# Design review of a minibinder for a bacterial DUF2279 domain-containing protein

The site on this bacterial DUF2279 domain-containing protein posed a problem of mixed chemistry. Its helices presented phenylalanines, methionines and leucines alongside small serines and alanines, with lysine and arginine adding positive charge. A binder had to cover the greasy surface while accommodating those polar groups.

Target sequence: MDGWFGADKMKHFFLSAFIQSMAYSSARAAGASHDGAFVSATAATVGFGVGREIYDGRVKRAFSYKDLVWDGAGLAAGMVLVNNARR

Starting 93-residue minibinder: SSLKKEVTKIYIKENAEFVLSDAKPAKILFGGEAAAKDYLKDLEKKIDKKIDKDKKASKKEKKKLKKRIKDSLKILYNHLKKIIKLFKKIFLN

Co-folded model of the target and the binder:
Amino acid sequence: MDGWFGADKMKHFFLSAFIQSMAYSSARAAGASHDGAFVSATAATVGFGVGREIYDGRVKRAFSYKDLVWDGAGLAAGMVLVNNARR
Amino acid sequence: SSLKKEVTKIYIKENAEFVLSDAKPAKILFGGEAAAKDYLKDLEKKIDKKIDKDKKASKKEKKKLKKRIKDSLKILYNHLKKIIKLFKKIFLN
Repeated sequence: MDGWFGADKMKHFFLSAFIQSMAYSSARAAGASHDGAFVSATAATVGFGVGREIYDGRVKRAFSYKDLVWDGAGLAAGMVLVNNARR
Repeated sequence: SSLKKEVTKIYIKENAEFVLSDAKPAKILFGGEAAAKDYLKDLEKKIDKKIDKDKKASKKEKKKLKKRIKDSLKILYNHLKKIIKLFKKIFLN
């Protein structure tokens, strides 16, 4: 069942926001600048989301473009949070 | 130096294990700020223990590293609070 809303889509949104926030914080802890941490966190979040959907499509035969849309929404939320931390 | 790398590895490993778990992000969303604070306090304790046990780094180096970790955890806590508020607004209205 691949609806637009539900627990599965909520998981993608919030997990992407978590990954962005945690990757940014981890890069800053390692000594990276804001810009370096932002780029690194964005790359990690995109890589996870795309990698997860490739895995789902190839292994589970459960690819969902709607999951990618929610991954992107969560990434956008995480990017807003990270940009606000700069200030 | 070697201590900074070890501490950074712990920080990254614990957060990665957290986000890759099926259950732990939900635990924070439903447990709220208290659950987020508990996770981050436990993470800080693990890191502080690693720093305190190191015999090679100077006291000055250890203090600087503890402050960097604490500042990074503050940033993460503020982000988690905002994510939790958004979750409550969407689903608890």

All structures and binding effects described here came from calculation rather than experiment. Each candidate was made by editing the parent, meaning the best binder design up to that point, and was compared with it.

## Pro25 to Gln

Changing Pro25 to Gln in helix 2 was predicted to strengthen binding and was carried forward. Both residues lay against target Phe18, but new contacts appeared elsewhere, including binder Phe18 with target Phe18 and binder Tyr39 with target Met22. Removing proline's backbone constraint may have let the helices settle.

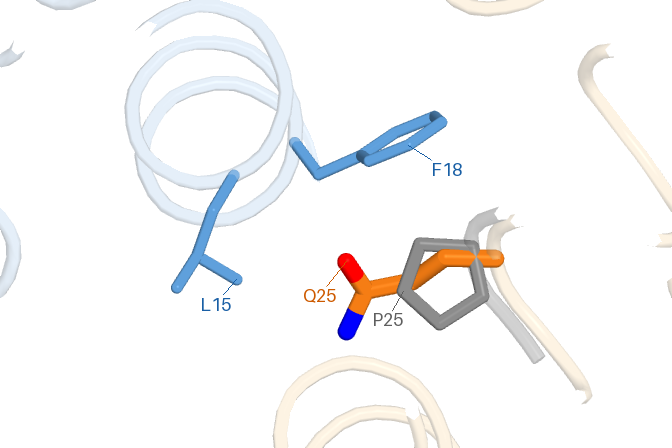
Pro25 to Gln, with the old side chain gray, the new one orange, and target Leu15 and Phe18 blue. The close-ups each come from a single predicted structure, whose polar contacts are dashed; the text follows the consensus of the predictions, so the two can differ.

## Val19 to Ile, Ile75 to Asp, Lys82 to Ser

Together, Val19 to Ile, Ile75 to Asp and Lys82 to Ser ranked better, and all were kept. In helix 1, valine had touched only target Ile19, whereas the larger isoleucine also reached target Leu15, Phe18, Met22 and Phe48. In helix 4, position 75 exchanged packing against target Tyr24 for a salt bridge to target Arg87, while position 82 stayed against target Leu81. Fuller packing and charge pairing may both have contributed.

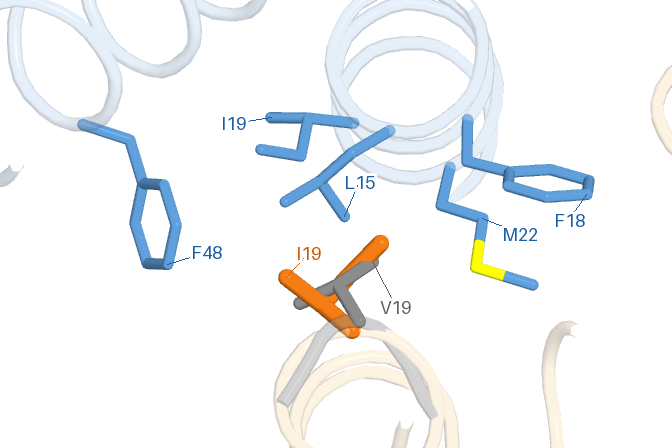
Val19 to Ile among target Leu15, Phe18, Ile19, Met22 and Phe48.

## Arg68 to Phe, Asp75 to Tyr, Ile83 to Leu

Arg68 to Phe, Asp75 to Tyr and Ile83 to Leu, all in helix 4, produced a large predicted loss. Tyrosine met target Tyr24, Ser25 and Ala85 but gave up the salt bridge, a plausible cost. Binder position 68 lost target Gly31, while position 83 kept its partners.

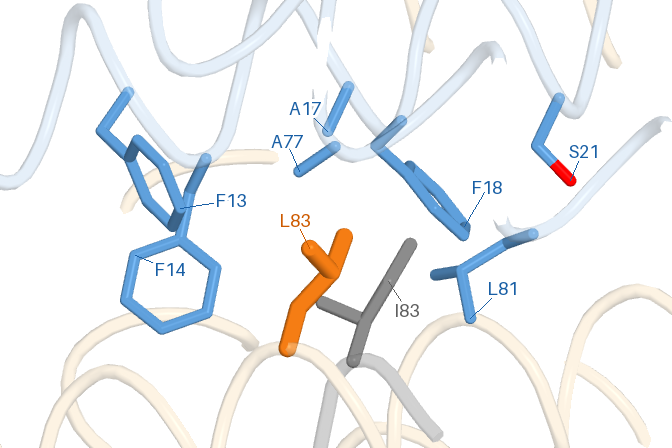
Ile83 to Leu near target Phe14, Ala17, Phe18 and Leu81.

## Phe18 to Met, Asp22 to Glu, Tyr39 to Glu

The calculation strongly disfavored Phe18 to Met with Asp22 to Glu and Tyr39 to Glu. Binder position 22 preserved its salt bridge to target Lys11, but positions 18 and 39 both lost target Met22, and the former also lost target Phe18. Uncovering this hydrophobic patch probably hurt.

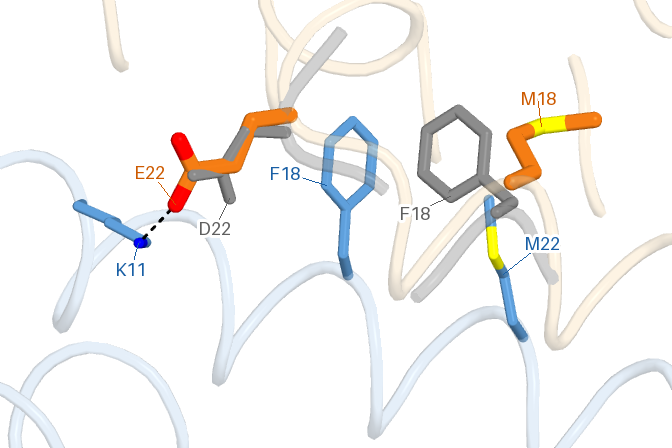
Phe18 to Met and Asp22 to Glu with target Lys11, Phe18 and Met22.

## Leu76 to Gln

Leu76 to Gln in helix 4 gave a predicted gain and entered the parent. Leucine had touched target Ser21, Met22 and Ser25, and glutamine retained only Ser25. Elsewhere, binder Asp71 formed a salt bridge to target Arg87. That pairing, or an amide's compatibility with the serines, may have outweighed the lost packing.

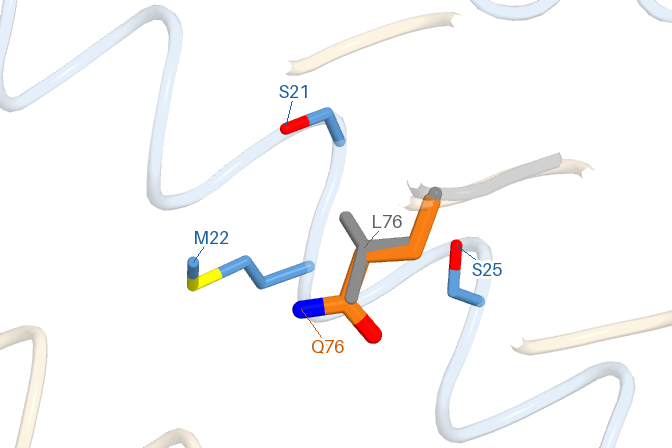
Leu76 to Gln beside target Ser21, Met22 and Ser25.

## His79 to Ile

His79 to Ile in helix 4 left the ranking essentially unchanged and was not adopted. Isoleucine lost a hydrogen bond to the backbone of target Leu81 but still covered target Ser21, Tyr24, Leu81, Val82 and Ala85, suggesting that the bond was dispensable.

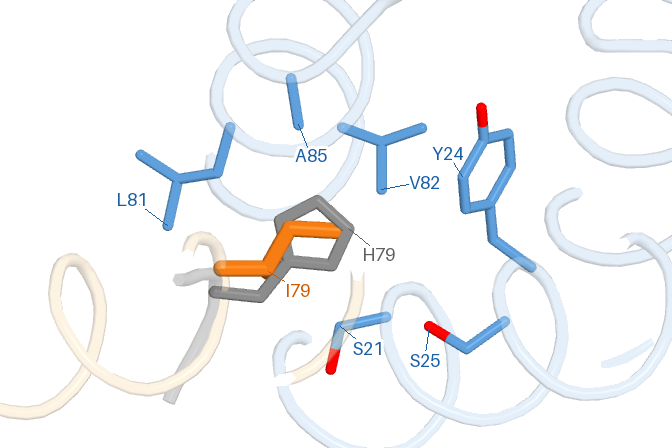
His79 to Ile among target Ser21, Tyr24, Leu81, Val82 and Ala85.

## Asp75 to Glu, Ser82 to Ala

Pairing Asp75 to Glu with Ser82 to Ala was expected to reduce affinity sharply. Alanine kept the contact with target Leu81, but the longer acid switched from target Arg87 to target Arg28, and binder Asp71 lost its bridge too. The placement of the charge seemed to matter, although neither edit was tested alone.

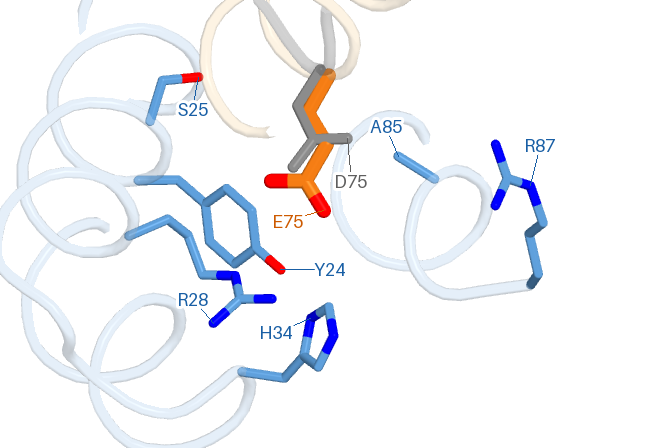
Asp75 to Glu with target Tyr24, Arg28 and Arg87.

## Lys4 to Asp, Lys41 to Ser

Lys4 to Asp with Lys41 to Ser was favored by the calculation and became the parent. Position 4 in helix 1 only grazed target Ala30 before and after, and position 41 in helix 3 had no lasting target partner. Binder Ile28 gained contact with target Phe18, but the edited residues' contacts did not explain the result.

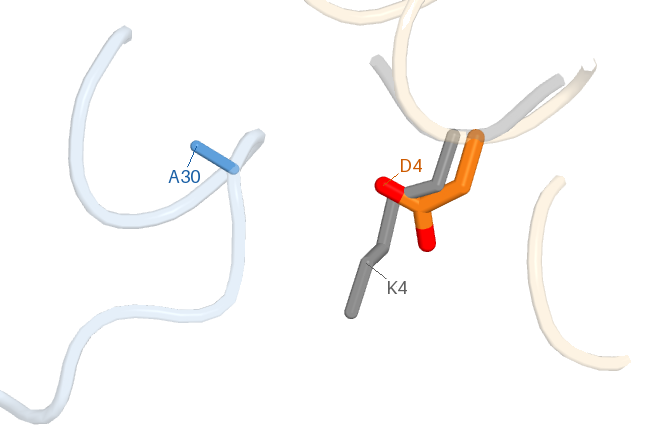
Lys4 to Asp near target Ala30.

## Tyr11 to Gln, Asp22 to Trp, Gln25 to Tyr

The candidate carrying Tyr11 to Gln, Asp22 to Trp and Gln25 to Tyr ranked far worse. Binder position 11 traded packing across target Ser25, Ser26 and Ala29 for a hydrogen bond to Ser25. Tryptophan touched target Met10 and Lys11 without the former salt bridge, and the new tyrosine left target Phe18 for Leu15 and the Lys11 backbone. These contacts apparently could not replace the old ones.

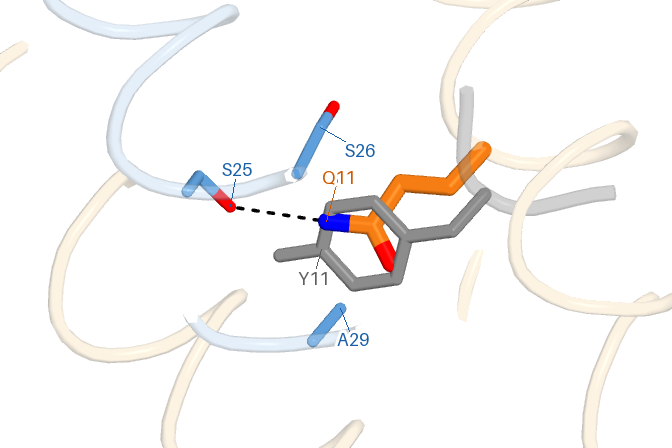
Tyr11 to Gln beside target Ser25, Ser26 and Ala29.

## Leu29 to Met, Ile83 to Val

Leu29 to Met plus Ile83 to Val was predicted to weaken binding greatly. Both positions kept target Phe14 but lost target Phe18, and the shorter valine also lost target Leu81. Helices 2 and 4 probably enclosed this hydrophobic surface less completely.

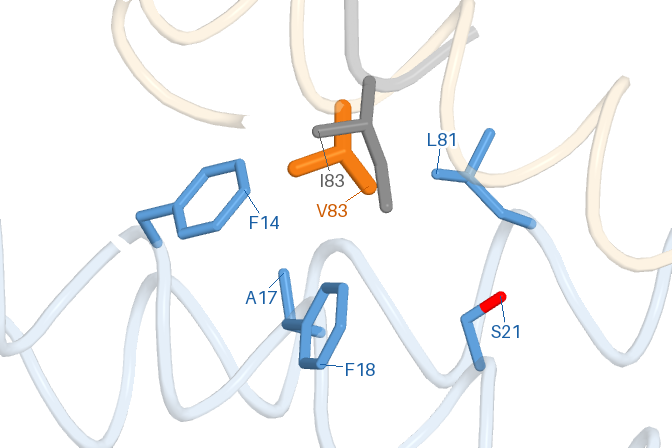
Ile83 to Val with target Phe14, Ala17, Phe18 and Leu81.

## Leu86 to Ile

Leu86 to Ile in helix 4 made little predicted difference, so leucine stayed. Isoleucine kept target Phe13 and added target Phe14, showing that an extra contact need not improve the ranking.

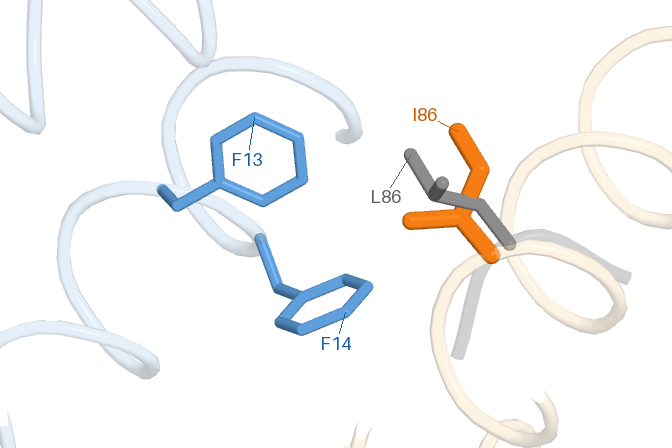
Leu86 to Ile beside target Phe13 and Phe14.

## Tyr11 to Val

On its own, Tyr11 to Val in helix 1 brought a large predicted loss. Valine still touched target Ser26 and Ala29 but missed Ser25, and binder Ile19 lost target Leu15 and Phe18. A broad ring may have been needed to span these small target residues.

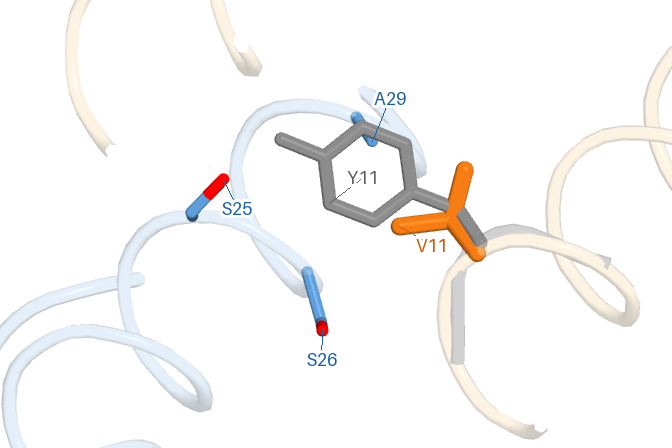
Tyr11 to Val near target Ser25, Ser26 and Ala29.

## Tyr11 to Phe

Tyr11 to Phe ranked about level with the parent and was not retained. Phenylalanine preserved the packing across target Ser25, Ser26 and Ala29. Alongside the valine and glutamine candidates, this suggested that the ring mattered more than its hydroxyl.

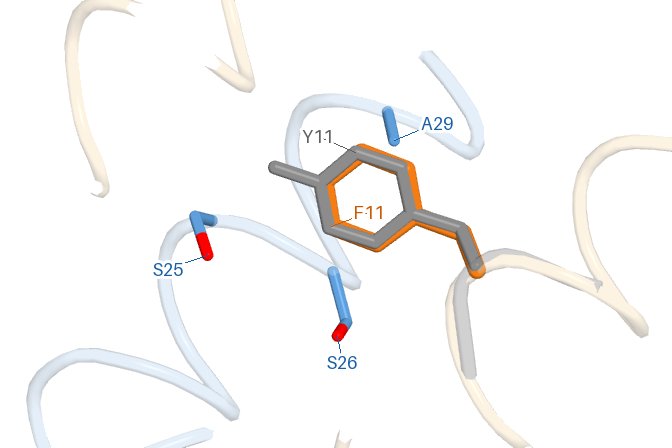
Tyr11 to Phe with target Ser25, Ser26 and Ala29.

## Ala23 to Ser, Gln25 to Glu, His79 to Ile

Combining Ala23 to Ser, Gln25 to Glu and His79 to Ile was disfavored by the calculation. Binder position 23 remained off the interface, glutamate stayed against target Phe18, and position 79 lost its hydrogen bond to target Ser21 and traded target Leu81 for Ala85. Since His79 to Ile had been neutral in an earlier parent, a charge beside the target's nonpolar ring was one possible cause.

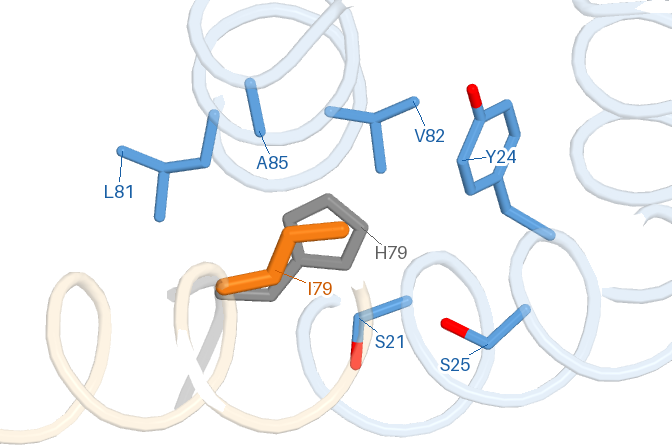
His79 to Ile near target Ser21, Tyr24, Leu81 and Ala85.

## Phe18 to Tyr

Editing binder Phe18 to Tyr in helix 1 was expected to reduce affinity substantially. The ring kept target Met22 but lost target Phe18, while binder Ile19 lost target Leu15 and Phe18. The hydroxyl was probably hard to accommodate in this nonpolar cluster.

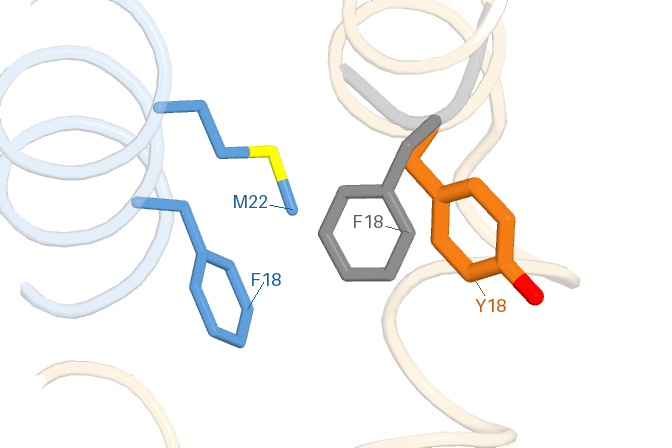
Binder Phe18 to Tyr beside target Phe18 and Met22.

## Asp75 to Phe

Asp75 to Phe ranked far worse. The ring rested against target Tyr24 and Arg28, but the salt bridges from binder positions 71 and 75 to target Arg87 disappeared. This single edit gave the clearest evidence for the value of that charge pairing.

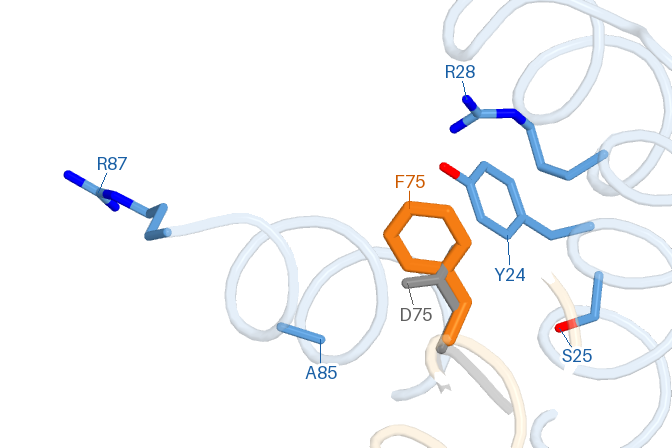
Asp75 to Phe with target Tyr24, Arg28 and Arg87.

## Ile12 to Met, Ile28 to Trp

Ile12 to Met together with Ile28 to Trp was predicted to weaken binding severely. Methionine firmed up a glancing contact with target Ser26, and tryptophan reached target Met22 as well as Phe18. However, binder Ile19 and Gln25 both lost target Phe18, suggesting that the added bulk displaced useful neighbors.

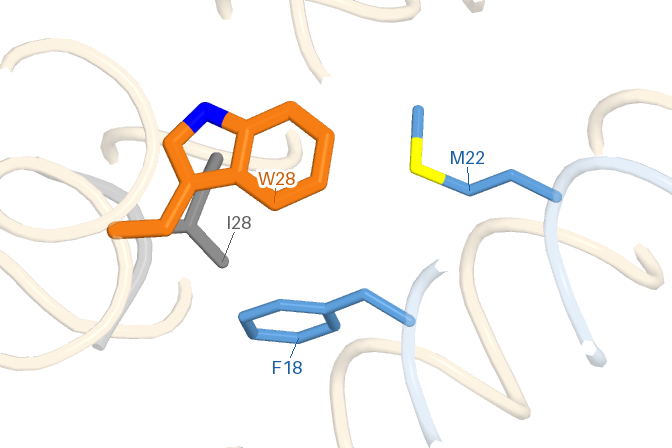
Ile28 to Trp near target Phe18 and Met22.

## Ile28 to Val, Phe91 to Ile

With Ile28 to Val and Phe91 to Ile, predicted binding held roughly steady, and the parent stood. Valine lost target Phe18, while isoleucine maintained the contact with target Met10. Both positions appeared to tolerate smaller side chains.

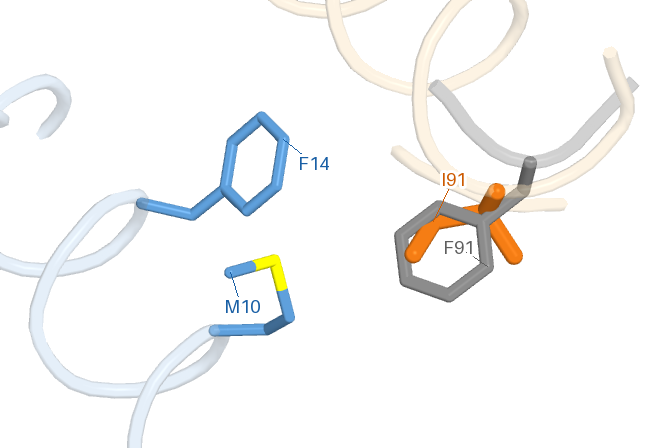
Phe91 to Ile beside target Met10 and Phe14.

## The final design and the target's preferences

The best design ranked far better than the start and carried Lys4 to Asp, Val19 to Ile, Pro25 to Gln, Lys41 to Ser, Ile75 to Asp, Leu76 to Gln and Lys82 to Ser.

Final sequence: SSLDKEVTKIYIKENAEFILSDAKQAKILFGGEAAAKDYLSDLEKKIDKKIDKDKKASKKEKKKLKKRIKDSLKDQYNHLKSIIKLFKKIFLN

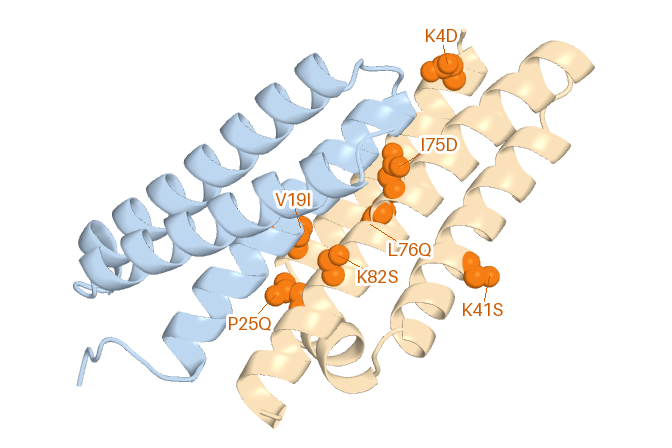
The final complex, with the target pale blue, the binder pale orange and side chains differing from the start as orange spheres.

The predictions favored closely fitted hydrophobic cover over target Phe14, Phe18 and Met22, supplied by binder Phe18, Ile19, Leu29 and Ile83, although the last three were edited only in combinations. They also favored an aromatic ring at binder position 11 and glutamines at 25 and 76. For charge, the preferred arrangement paired binder Asp71 and Asp75 with target Arg87 and retained binder Asp22 against target Lys11. Binder positions 79, 86 and 91 tolerated isoleucine.

The calculations argued against removing the ring at binder position 11, adding a hydroxyl at 18 or replacing the short acid at 75. Combined edits also cautioned against extra bulk at 28 and a shorter side chain at 83. New contacts brought no predicted gain when they came at the expense of the packing around target Phe18 or the salt bridges to target Arg87.